# A minibinder against a Pseudomonadaceae SAVED domain protein

A tyrosine on one of the target's helices was the landmark of this site. In the starting model, its ring was approached by the binder's N-terminus, first helix and fourth helix. The target was a SMODS-associated and fused to various effectors (SAVED) domain-containing protein from Pseudomonadaceae, and its partner was a 72-residue minibinder.

Target sequence, possibly a single domain: MKTEPVINLTKFKVTPELASFGVHDLSNWKEFQEIRSLLYYPDPPNREQIAQRVERLTAIALREAKKTGSTQVLVSCPPWMLSPLCKELLYLNMQPVVTFTKSNNDKGVTVISLVNAA

Starting binder: MSDKEQDMLFKLMVEHMRANGVDEKITQKHIKAYKAAKTKDERMAVFKQMVQHFSVEQFQALVKQARRIANQ

In silico complex, binder last:
Amino acid sequence: MKTEPVINLTKFKVTPELASFGVHDLSNWKEFQEIRSLLYYPDPPNREQIAQRVERLTAIALREAKKTGSTQVLVSCPPWMLSPLCKELLYLNMQPVVTFTKSNNDKGVTVISLVNAA
Amino acid sequence: MSDKEQDMLFKLMVEHMRANGVDEKITQKHIKAYKAAKTKDERMAVFKQMVQHFSVEQFQALVKQARRIANQ
């Protein structure tokens, strides 16, 4: 069995739905909690803030990848972070992915697949 | 990573392993594997094996250093 898990680099716990796509939560709960603050921008961001947070998010992903061997990383972040985060992950040979969802009228959204973010 | 950046990172990782007393048999195994690697993906696979001797913070620092030196 060579299927690698997908690292959850989002602020949300993995649901059974996401787990069915191979997504798993970080083993380090403190780093999981840190993700919320790394993704939270109450004011307009500057380049240095974005770069520092991208660097830290990438470190968290590398630590989990070192443990699991995974090369895929589920990301969910504000638009101004997406490009630089994906670039850094790809630079280090990790594949960023995002959910593709469909709305089910007023009943909610369903995850259809994971797609390459870049 | 460019080929130049990968070669510099490899050099720095080997230097670090030797400075920290990693068994030279292990270091030579990685040198042999890196010399045999023909593609960027194969070289990245060698780094994945070598990174087991480093903290994530050490590895990120060496990647930054390799980027700076290779792009001077």

Every structure and binding outcome here was predicted, and none was measured. Each variant carried binder mutations made on the template, meaning the best design up to that point.

## 1. E15K + V56D

With E15K + V56D, predicted association was strongly disfavored relative to the template, and no reliable pose emerged. Binder V56, on helix 4, had rested against target A59, L62 and R63, while E15, on helix 1, had no consistent contact. Burying a carboxylate at 56 was the likelier problem, though the mutations were not separated.

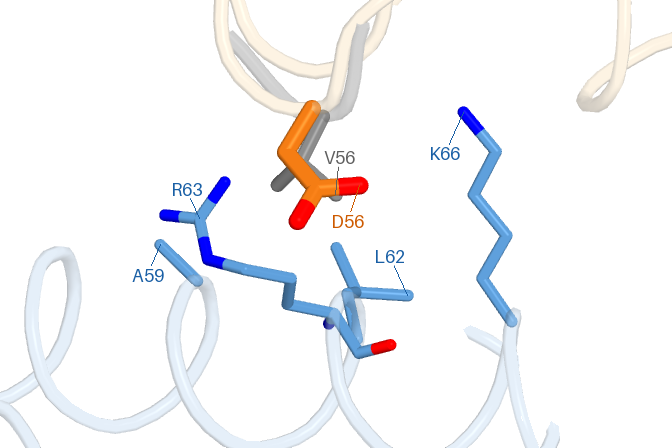
V56D overlaid on the template's pose, with the old side chain gray, the new one orange, and target A59, L62, R63 and K66 blue. Only one of the repeated predictions is pictured each time, with dashes for its possible hydrogen bonds; the text follows the consensus of the predictions, so the two can differ.

## 2. E5K

Modeling suggested that E5K loosened binding, leaving the binder's placement uncertain. The helix 1 glutamate had lain against target Y91 and hydrogen-bonded to it. A lysine side chain cannot accept a hydrogen bond, which may explain the loss.

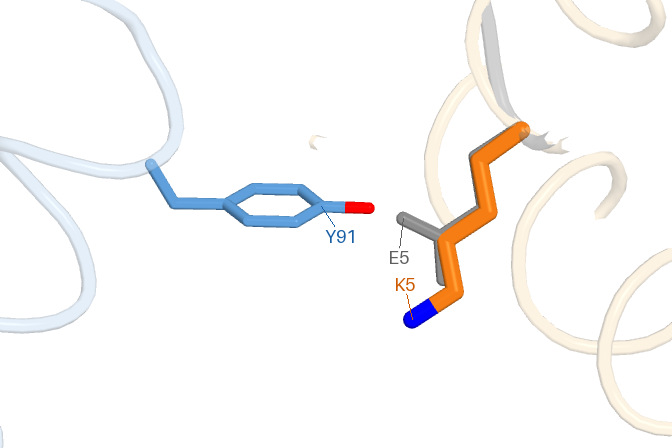
E5K overlaid on the template's pose, beside target Y91.

## 3. V56Q

Against V56Q, the template remained by far the better predicted binder. The variant could not be placed reliably. Glutamine is neutral, so added length and polarity were apparently enough to spoil the fit that valine had made with target A59, L62 and R63.

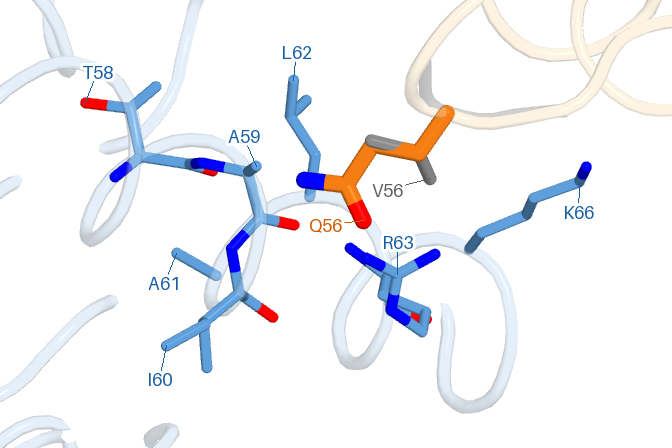
V56Q overlaid on the template's pose, near target A59, L62, R63 and their neighbors.

## 4. M1L

Engineered into the template, M1L greatly loosened predicted binding and left no dependable pose. The binder's N-terminal methionine had leaned on target Y91. Leucine is also hydrophobic, so shape or flexibility may have mattered, but this contact hardly explained so large a drop.

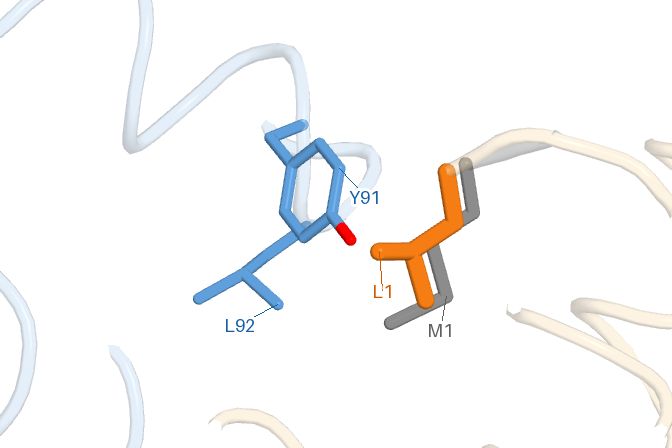
M1L overlaid on the template's pose, with target Y91 and L92.

## 5. E57W + Q60M

The computed call on E57W + Q60M was strongly unfavorable, with no convincing complex. On binder helix 4, E57 had formed a salt bridge with target R63, while Q60 had hydrogen-bonded to the target's E55 backbone and covered A59 and L62. Losing the charge pair was a plausible cause, although either mutation could have contributed.

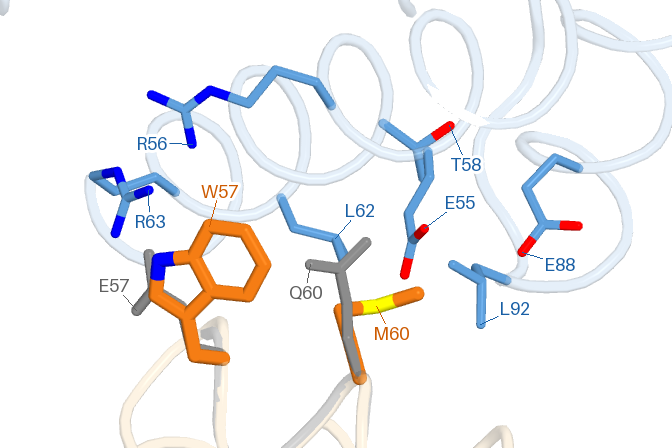
E57W + Q60M overlaid on the template's pose, with target residues including E55, R56, L62 and R63.

## 6. F54L + F59W

For the binder carrying F54L + F59W, predicted association was heavily disfavored, and its pose was unresolved. Binder F54, in the loop before helix 4, had bonded through its backbone to target K66, and F59, on that helix, had touched target L62. Tryptophan might have crowded L62, but the blame could not be divided.

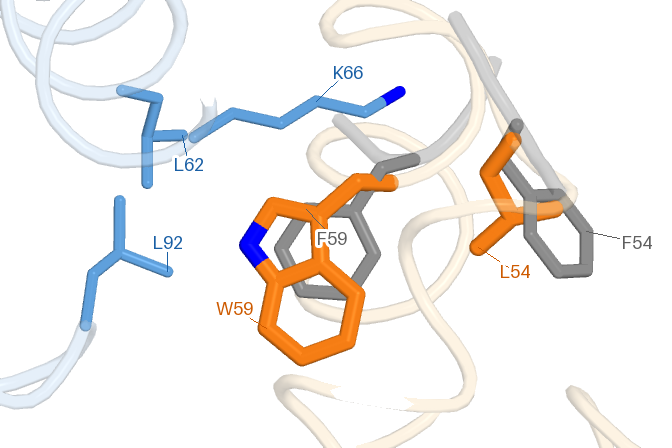
F54L + F59W with target L62, K66 and L92.

## 7. K48Y

The modeled complex suggested that K48Y tightened binding greatly. On binder helix 3, lysine had contacted target G69 and hydrogen-bonded to its backbone. Tyrosine instead lay against target L62 and bonded to the L92 backbone, while binder D41 gained a hydrogen bond to target N93. A ring tipped with a hydroxyl probably suited this spot because it could cover nonpolar surface and satisfy a backbone group at once. This variant became the template.

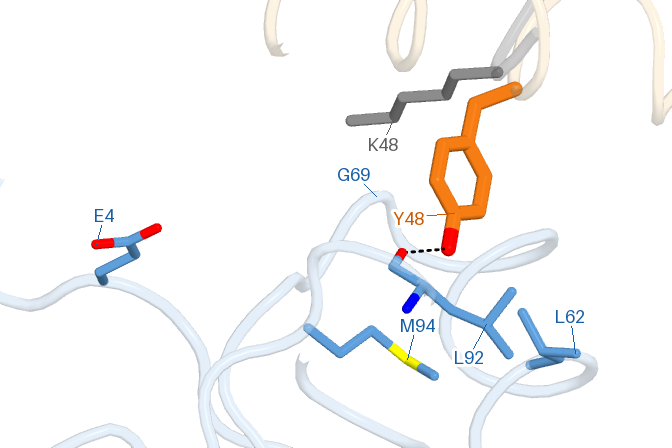
K48Y among target E4, L62, G69, L92 and M94.

## 8. D41F

Set against D41F, the template was predicted to be much the better binder. Phenylalanine could not replace the hydrogen bond from this helix 3 aspartate to N93 in a target loop, and no trustworthy pose remained. The position seemed to call for a small polar group.

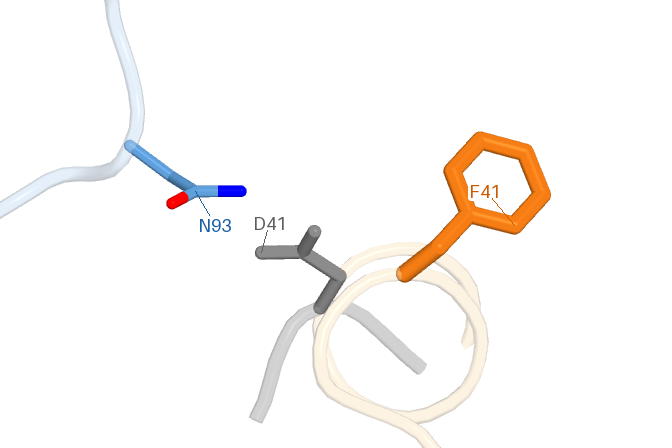
D41F overlaid on the template's pose, next to target N93.

## 9. V51L

Introduced into the template, V51L tightened predicted binding. Both valine and leucine at this helix 3 position nestled against target K66. Lysine has a long hydrocarbon stem, and leucine's extra reach probably covered it better. V51L was carried forward alongside K48Y.

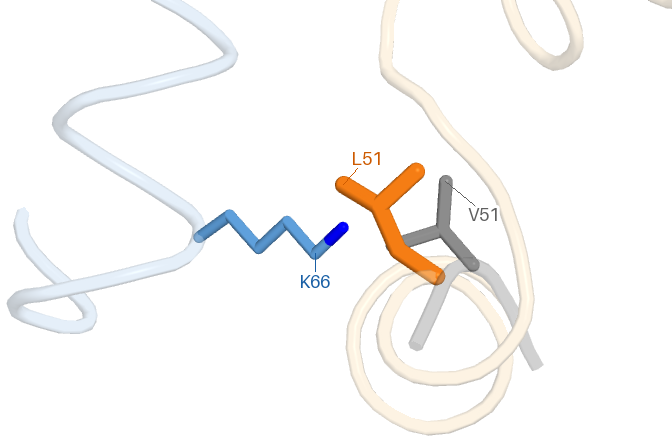
V51L beside target K66.

## 10. A45E + Q60L

A45E + Q60L was evaluated, and the predicted effect was about neutral, so the template stayed. Binder position 45, on helix 3, had no lasting contact either way. L60 kept the packing against target A59 and L62 but gave up the E55 backbone bond, and binder E57 lost a salt bridge that it now made to target R56. Packing may have sufficed at 60, unless the mutations offset each other.

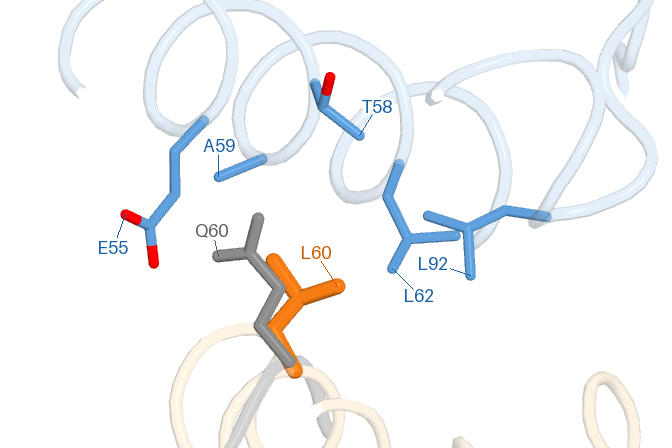
Q60L with target E55, T58, A59, L62 and L92.

## 11. E57K

With E57K, modeled association was strongly disfavored. The glutamate had paired with target R56 and R63, whereas lysine found no stable partner and was presumably repelled by those arginines. Binder R67 regained a hydrogen bond to target Y91, present at the start but absent from this template, yet that did not compensate.

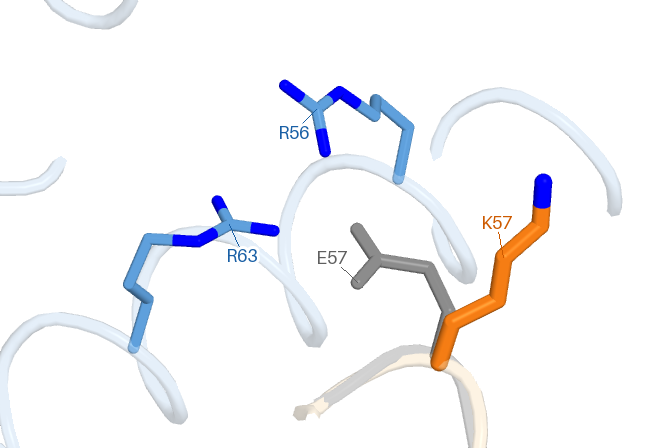
E57K with target R56 and R63.

## 12. M1W + F54L

The model indicated that M1W + F54L loosened binding sharply. W1 still touched target Y91 and added a bond to its backbone, and binder R67 also bonded to Y91, but binder E5 no longer lay against it. L54 retained the backbone bond to target K66. The bulky indole may have disturbed the arrangement around Y91, though its effect was not isolated.

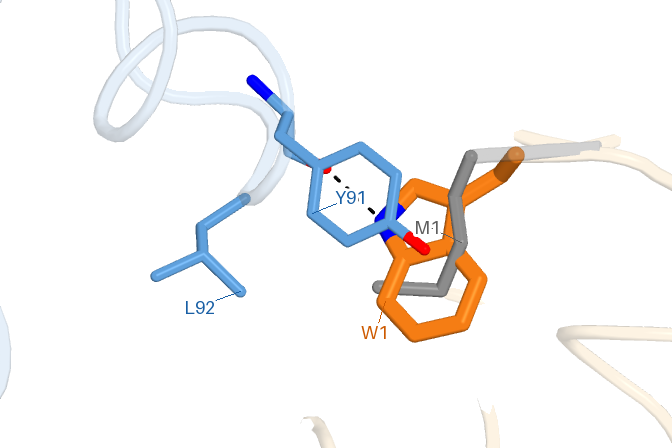
M1W with target Y91 and L92.

## 13. L51A + F54W

Compared with L51A + F54W, the template was expected to bind far better. A51 bonded to target K66 through its backbone but lost leucine's packing. W54 kept its own backbone bond to K66, and binder R67 again bonded to target Y91. Lost bulk at 51 would fit the V51L result, although tryptophan may also have carried a cost.

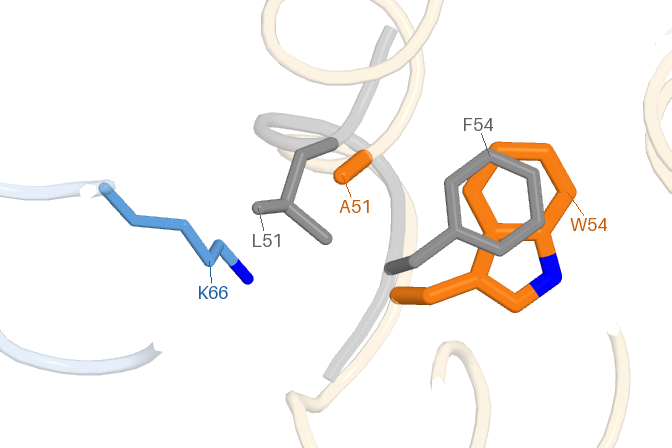
L51A + F54W around target K66.

## 14. V56A

Built into the template, V56A loosened predicted binding. Alanine still reached target A59 but fell short of L62 and R63, and binder R67 lost its salt bridge to target E88. Together with the polar replacements, this suggested that position 56 needed both valine's size and its nonpolar character.

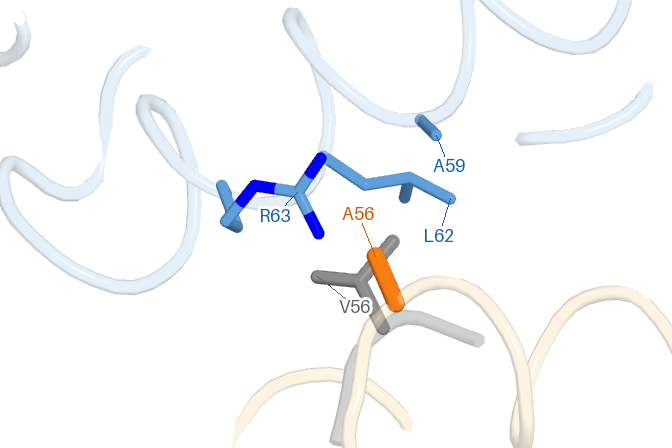
V56A with target A59, L62 and R63.

## 15. T39S + F54M

For T39S + F54M, the computed call was favorable, and both loop mutations joined the template. Binder position 39 had no persistent target contact before or after, and M54 kept the backbone bond to target K66. Binder R67 recovered its hydrogen bond to target Y91, but it had also done so in poorer variants. The contacts therefore left the gain unexplained, and neither mutation could be credited alone.

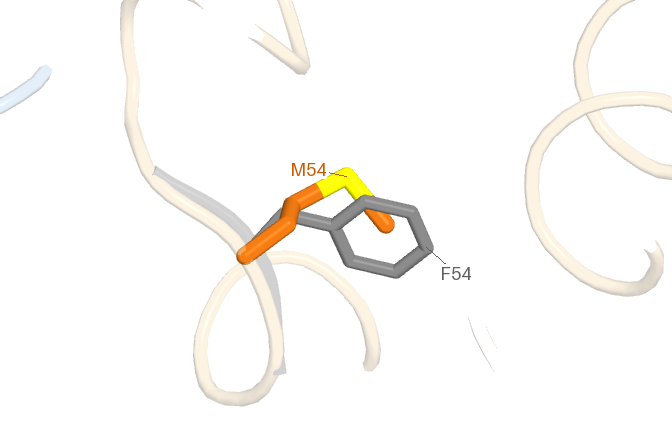
F54M, with no target residue near enough to be drawn.

## 16. K64Y

For the binder carrying K64Y, predicted association was disfavored. This helix 4 lysine had formed a salt bridge with target E55, and tyrosine made no sustained contact in its place. The substitution that had helped at 48 apparently removed a useful charge here without finding a surface for its ring.

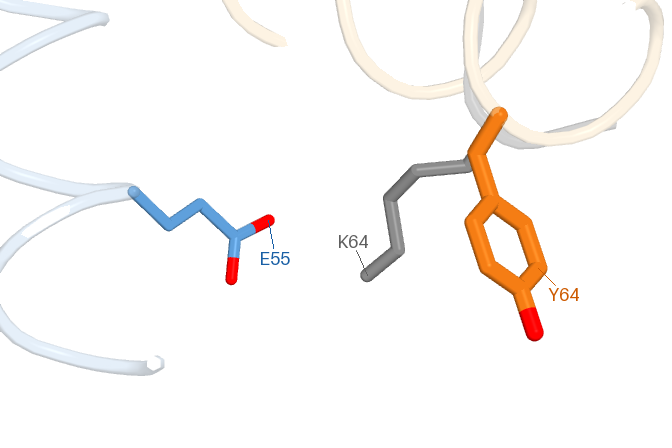
K64Y near target E55.

## 17. Q60R

The modeled complex suggested that Q60R loosened binding greatly. Arginine kept the bond to the target's E55 backbone and the contact with L62, exchanged packing on A59 for E55, and added a salt bridge to E55. Elsewhere, however, the bridges from binder E57 to target R56 and from binder R67 to target E88 disappeared. Accommodating the long cation probably cost more along helix 4 than it gained locally.

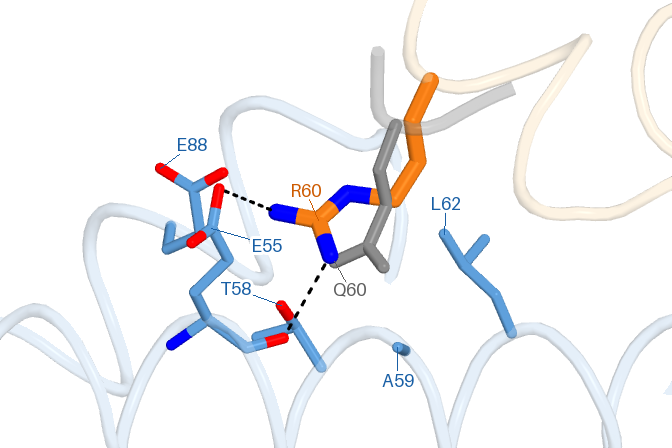
Q60R among target E55, T58, A59, L62 and E88.

## The resulting design and the target's preferences

The best design was variant 15, which combined T39S + K48Y + V51L + F54M. It had a confidently modeled interface and was predicted to bind far better than the start.

Final binder: MSDKEQDMLFKLMVEHMRANGVDEKITQKHIKAYKAAKSKDERMAVFYQMLQHMSVEQFQALVKQARRIANQ

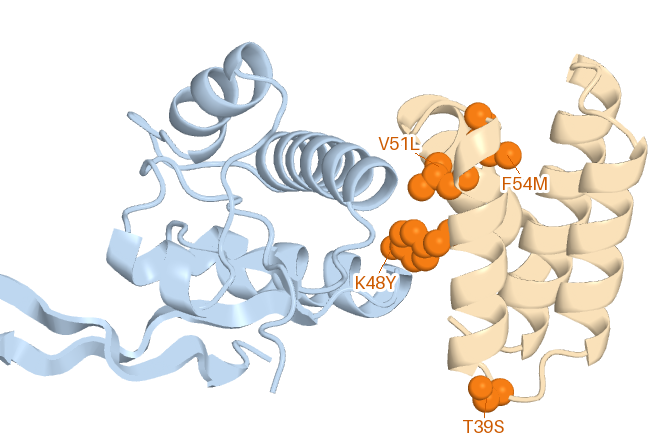
The final complex, with the target pale blue, the binder pale orange, and side chains that differ from the start shown as orange spheres.

The predictions favored a closely fitted nonpolar center over target A59, L62 and L92. On the binder, that meant valine at 56, tyrosine at 48 to combine packing with a backbone bond, and leucine at 51 against target K66. Binder M44, F59 and V63 added hydrophobic contacts, though none was tested alone.

Around that center, the models favored complementary polar groups: an acid at binder 57 for target R56 and R63, lysine at 64 for target E55, and aspartate at 41 for target N93. Target Y91 was best served by keeping binder M1 and E5, with the unmutated R67 also reaching target E88. Position 60 appeared to accept glutamine or leucine, while methionine at 54 was supported only together with S39.

The predictions argued against polar or undersized residues at 56, charge reversal at 5 or 57, aromatic replacements at 41 or 64, and an arginine at 60, whose new salt bridge came with the loss of existing ones.